The target is an ATP-grasp domain-containing protein from Symbiodinium, possibly a single domain of it.

Target sequence: MISEYRVYVVRGEIRAVCHYKGPSEGLGALDVTVVEEAVQTLCKSPEGEGLAGFGMDFAVLEEGTCLVEVNDGFSLGKYEGISGQDYTDLLVARWQSLMQSAA

Starting minibinder: MSKLSIKEVLKIVKKKGIKIKVTYEKNKNGKIVGVDVKASGDLLTAMLMPPIKLEIIKKLDPEFADEFEDAIDEIESDPKFEKILEKLLN

All structures and effects on binding described here are computed, and none has been tested by experiment.

## Step 1: L43D/F81L

Binder L43, in helix 2, rests against target L98, and binder F81, in helix 4, against target W95. Swapping both is predicted to be damaging, so the starting design remains the parent. The variant cannot be placed on the target with confidence. A charge beside leucine and a lost aromatic ring could each be costly, but their effects cannot be separated.

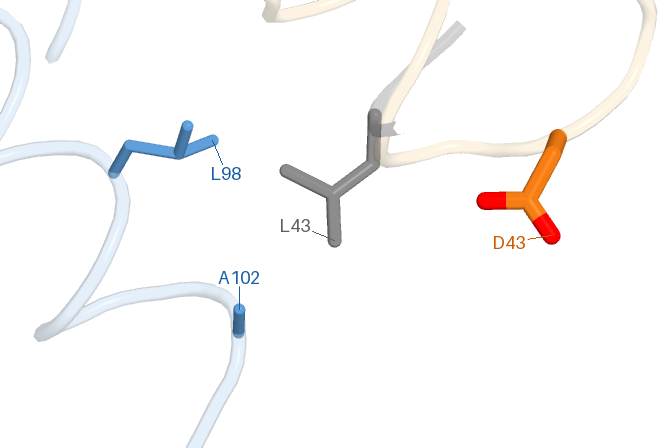
L43D near target L98 and A102, with the variant laid onto the parent's pose, the old side chain gray, the new one orange and target residues blue. The close-ups each come from a single predicted structure, whose polar contacts are dashed; a bond that most other predictions lack is treated as absent in the text.

## Step 2: I75S

In the binder's helix 3, I75 packs against target L91 and W95. The predicted effect of serine is negative. It still reaches W95 but loses L91, and a small polar side chain probably covers this hydrophobic helix face poorly.

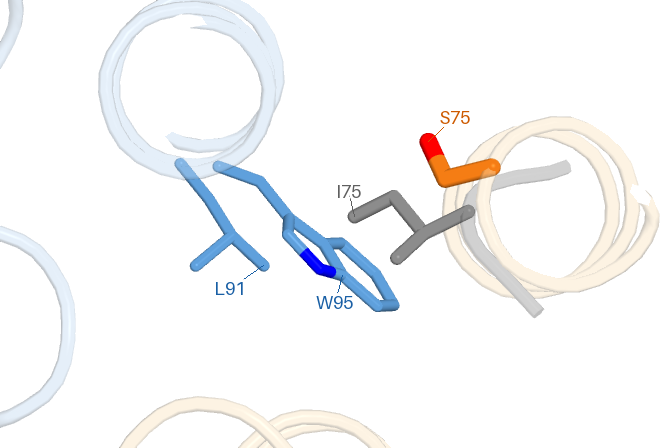
I75S with target L91 and W95.

## Step 3: E25K/E67W

Binder E25, on strand 1, lies against target Y79, while E67 in helix 3 only grazes target Q85 and T88. The pair is predicted to be tolerated, without gain, and is not kept. The lysine touches target Y20 and Y79, and the tryptophan meets G84 and Q85. These may be peripheral contacts that add little.

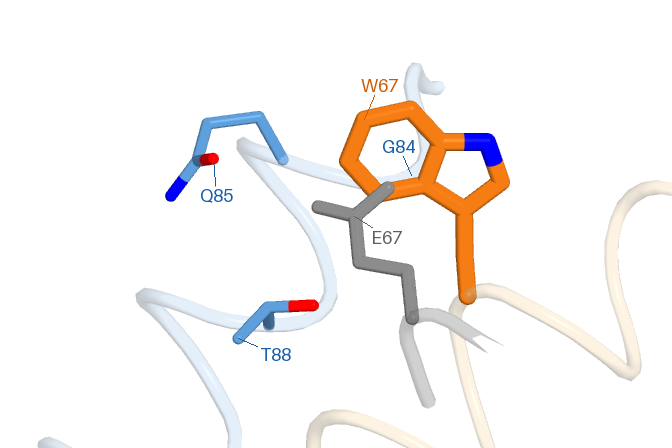
E67W with target G84, Q85 and T88.

## Step 4: A46F

A46, in the binder's helix 2, touches F74 in a target loop. Phenylalanine is predicted to be harmless, though no improvement, and the parent stands. The ring keeps F74 and also reaches target D72, so there appears to be room for bulk here but little reward.

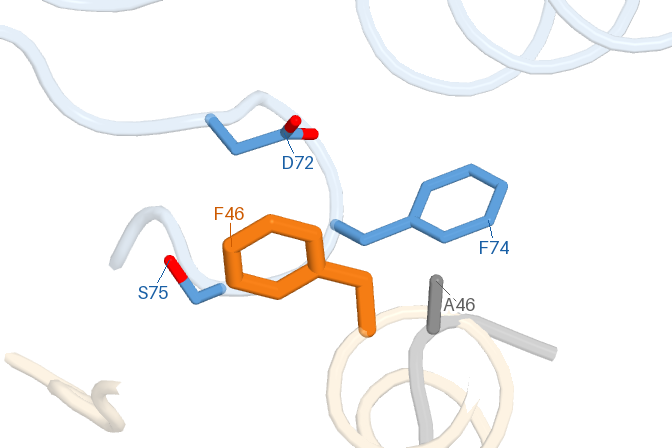
A46F with target D72, F74 and S75.

## Step 5: S5T/I57F

Binder S5 sits in a loop with no consistent target contact, and I57 in helix 2 just brushes target Y87. Together the swaps are predicted to be advantageous, and this variant becomes the parent.

T5 also has no steady contact, whereas F57 packs against target K78 and Y87. Binder L43 and M47 gain contact with target F74, although the salt bridge from binder D61 to target K78 goes. A ring lying between a tyrosine and a lysine's aliphatic stem is a plausible source of the gain, but neither swap is tested alone.

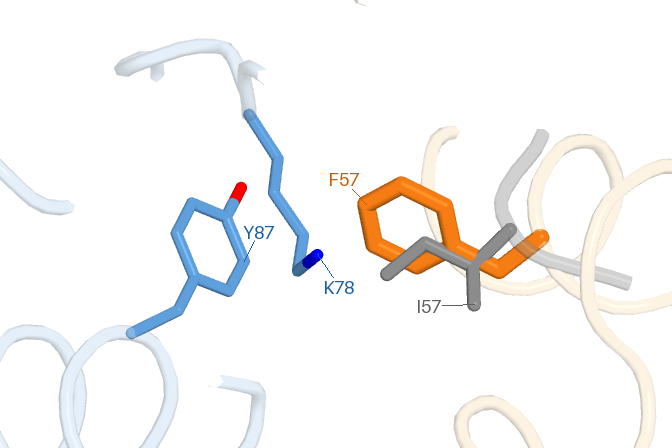
I57F with target K78 and Y87.

## Step 6: F57Y

The binder's new F57 contacts target K78 and Y87. Adding a hydroxyl is predicted to be neutral, so phenylalanine stays. Tyrosine preserves the packing and hydrogen-bonds to Y87 and the K78 backbone. Those bonds may only repay the cost of taking the hydroxyl out of water.

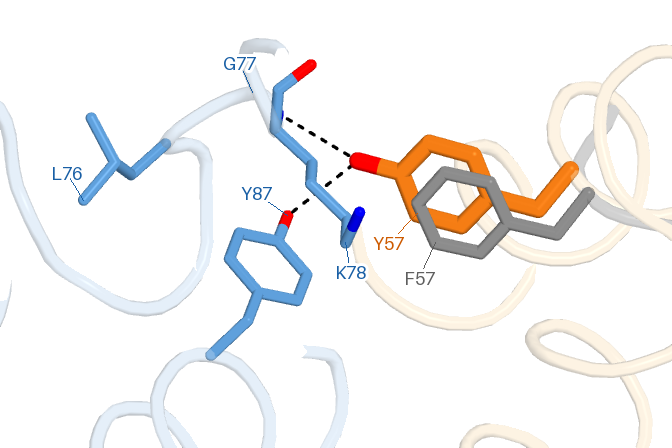
F57Y with target L76, G77, K78 and Y87.

## Step 7: D78Q

Binder D78, in the loop after helix 3, leans on target W95. Glutamine is predicted to be harmful and is dropped. It hardly touches W95, and binder I84 loses that tryptophan too. The aspartate may help shape the loop and so position helix 4.

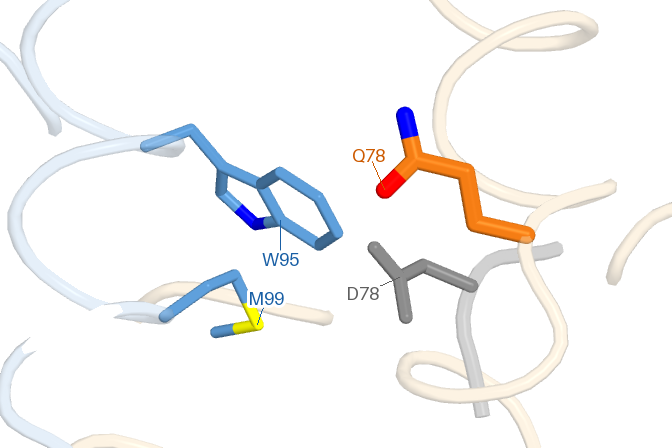
D78Q with target W95 and M99.

## Step 8: K53R/I72V

From the binder's helix 2, K53 hydrogen-bonds to target Y87 and the backbone of F74 and L76. Binder I72, in helix 3, lightly touches target L91. For this pair the predicted effect is negative.

Arginine keeps the bonds and adds one to the target G73 backbone, while valine makes no steady contact. However, binder L43 and M47 lose target F74, and M49 loses S75. The larger head group may disturb neighboring packing, though the valine could share the blame.

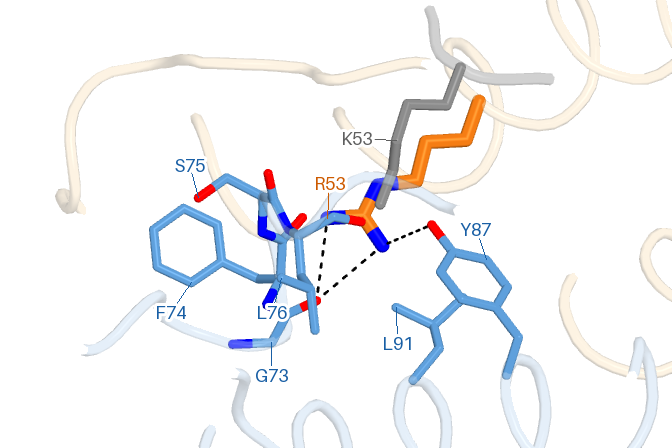
K53R with target G73, F74, S75, L76, Y87 and L91.

## Step 9: L43Y

In the parent, L43 packs against both F74 and L98 of the target. Tyrosine is predicted to be tolerated but brings no advantage, and leucine stays. The ring holds L98 while giving up F74, suggesting that this position has some latitude among large uncharged residues.

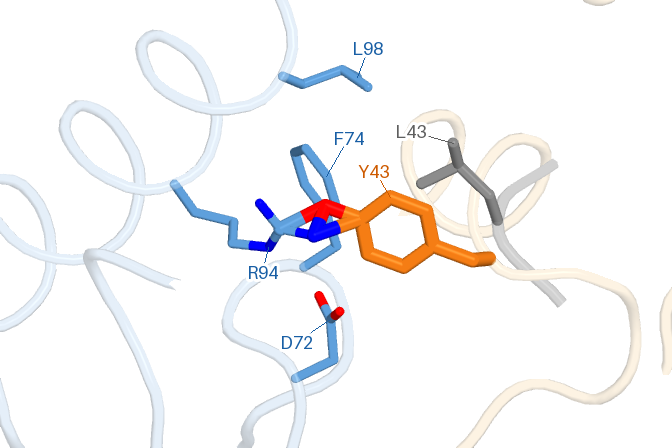
L43Y with target D72, F74, R94 and L98.

## Step 10: L48V/K53R

Binder L48, in helix 2, has no regular target partner, and K53 bonds to the target's loop backbone and Y87. This combination is predicted to be damaging.

V48 also lacks a partner. R53 retains the lysine's hydrogen bonds, but binder L43, M47 and M49 lose the same contacts as in step 8. The repetition points toward arginine as the cause, although it is never tried alone.

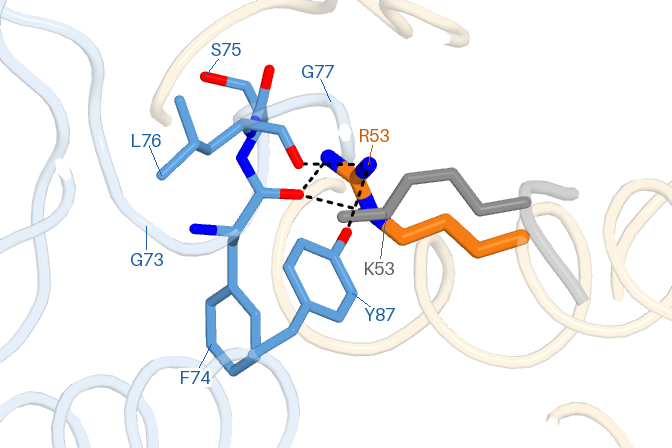
K53R with target G73, F74, S75, L76, G77 and Y87.

## Step 11: K53Y

Binder K53 still bridges target Y87 and the backbone of F74 and L76. Tyrosine in its place is predicted to be helpful, giving a new parent. Y53 packs along target S75, L76 and G77 and hydrogen-bonds to the G77 backbone. A flat ring with a polar tip probably suits this loop, covering it and bonding to it without burying a charge.

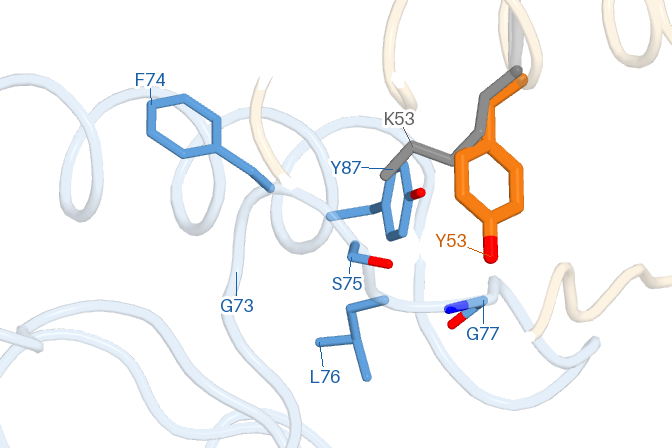
K53Y with target G73, F74, S75, L76, G77 and Y87.

## Step 12: A46T

In this parent, binder A46 sits against target D72. The predicted effect of threonine is negative. It touches target F74 instead, and neighboring binder M47 loses its own F74 contact. Size alone is an unlikely explanation, since an earlier parent accepted phenylalanine. Threonine's branch at the beta carbon, awkward in a helix, is a better candidate.

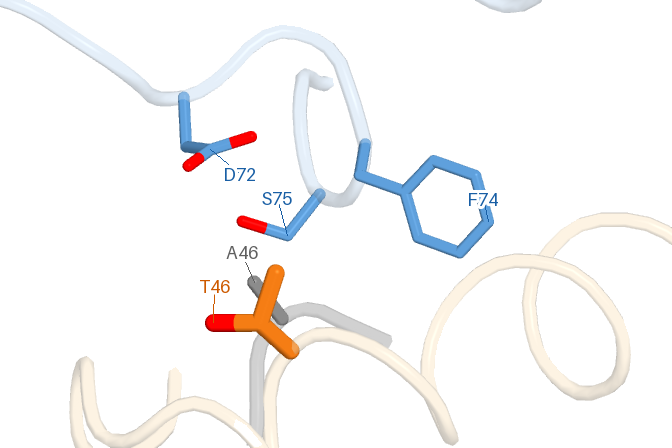
A46T with target D72, F74 and S75.

## Step 13: V33K

V33, on the binder's strand 2, packs against target E80. Lysine is predicted to be harmless, with no net benefit, and is not carried forward. The pose shifts, and backbone hydrogen bonds form from binder K33 to target E80 and from binder V37 to target L76. No salt bridge to E80 appears, so the new charge seems to contribute little.

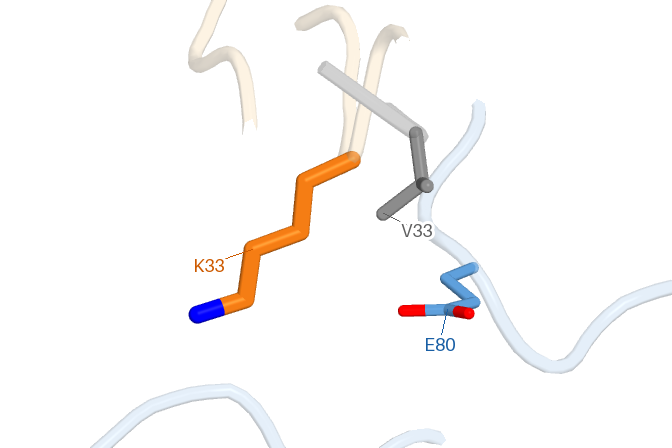
V33K with target E80.

## Step 14: Y53I

Binder Y53 covers target S75 through G77 and bonds to the G77 backbone. Replacing it with isoleucine is predicted to be harmful. The shorter side chain only skims target F74, L76 and Y87 and cannot hydrogen-bond. Hydrophobicity alone seems insufficient here; reach and a polar tip probably matter too.

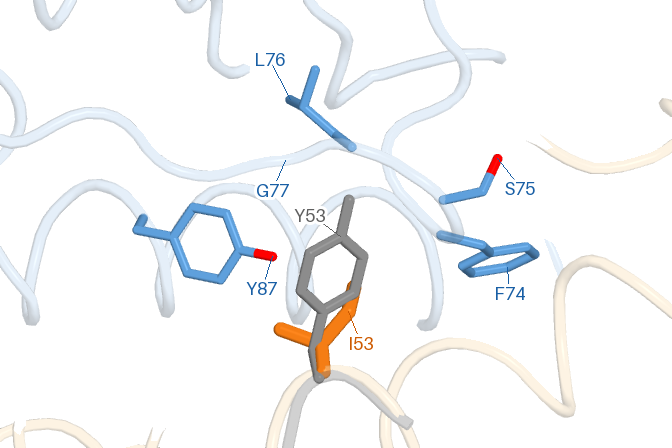
Y53I with target F74, S75, L76, G77 and Y87.

## Step 15: A46V

Binder A46, next to target D72, now becomes valine. This swap is predicted to be severely damaging. Like threonine, valine contacts target F74, and the salt bridge between binder K38 and target D57 is lost. The contacts do not explain the size of the penalty, but a second beta-branched residue faring badly suggests trouble close to the helix backbone.

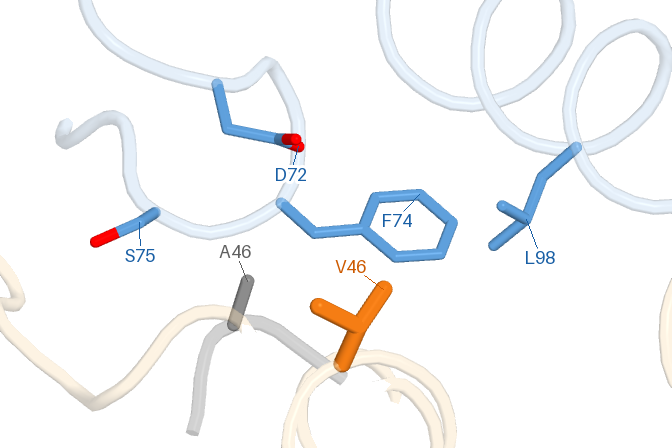
A46V with target D72, F74, S75 and L98.

## Step 16: I75E

Binder I75 still rests on target L91 and W95. With glutamate, the predicted effect is strongly negative. E75 touches target V92, W95 and Q96, even hydrogen-bonding to Q96, but leaves L91. As with serine, a polar group seems a poor substitute on this greasy surface, and partly burying a charge probably makes matters worse.

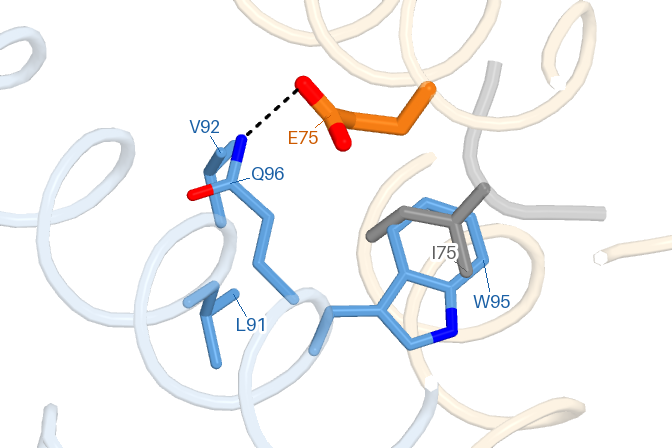
I75E with target L91, V92, W95 and Q96.

## Step 17: M47F

M47, in the binder's helix 2, packs against target F74. Phenylalanine is predicted to be advantageous and is kept. The pose shifts, and F47 settles against target L98 and M99, while binder L43 loses L98. Binder A39 and A46 gain backbone hydrogen bonds with target S75 and W95, respectively. The rigid ring probably fits this hydrophobic patch well, though some of the gain may come from the overall reseating.

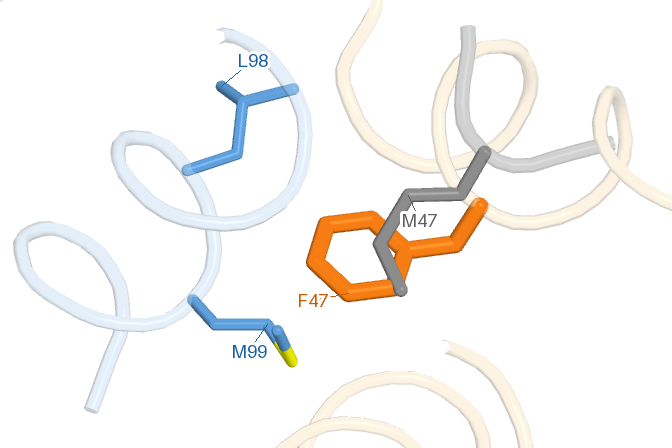
M47F with target L98 and M99, with the old binder laid onto the new pose.

## What the target wants

The best design carries S5T/M47F/K53Y/I57F. It is predicted to bind far better than the start, and its interface is modeled with confidence.

Final sequence: MSKLTIKEVLKIVKKKGIKIKVTYEKNKNGKIVGVDVKASGDLLTAFLMPPIYLEIFKKLDPEFADEFEDAIDEIESDPKFEKILEKLLN

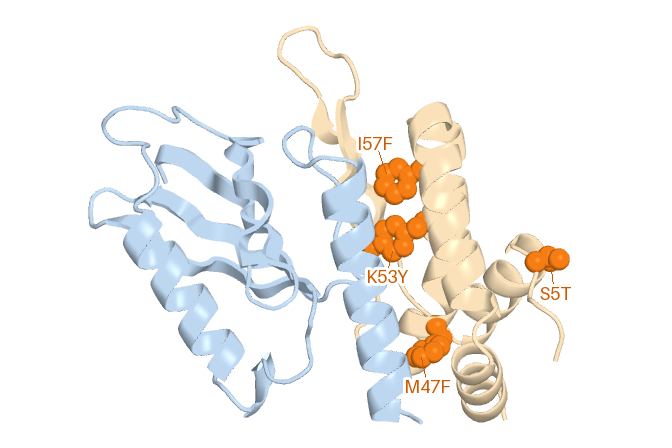
The whole final complex, with the target pale blue, the binder pale orange and the side chains that differ from the start as orange spheres.

The predictions favor a binder that engages two adjoining surfaces. Along the target's loop from F74 to E80, binder strand 2 makes backbone hydrogen bonds through V35, V37 and A39, flanked by salt bridges from binder D36 to target R6 and from binder K38 to target E69. The target's helix face from Y87 to M99 takes mostly hydrophobic side chains, including binder F64, F68, I72, I75, F81 and I84.

Aromatic residues on helix 2 are favored: phenylalanine at 47 against target L98 and M99, and phenylalanine or tyrosine at 57 against target K78 and Y87. Position 53 does best with tyrosine, which in the final pose bonds to the backbone of target F74 and L76 and packs against F74, L91 and W95. Alanine suffices at 46.

The models argue against beta-branched residues at binder 46, polar or charged ones at 75, isoleucine at 53 and glutamine for D78. With less certainty, because they come only in pairs, they also disfavor arginine at 53 and L43D/F81L. Extra hydrogen bonds are a poor guide on their own, since several variants gain them with no predicted benefit.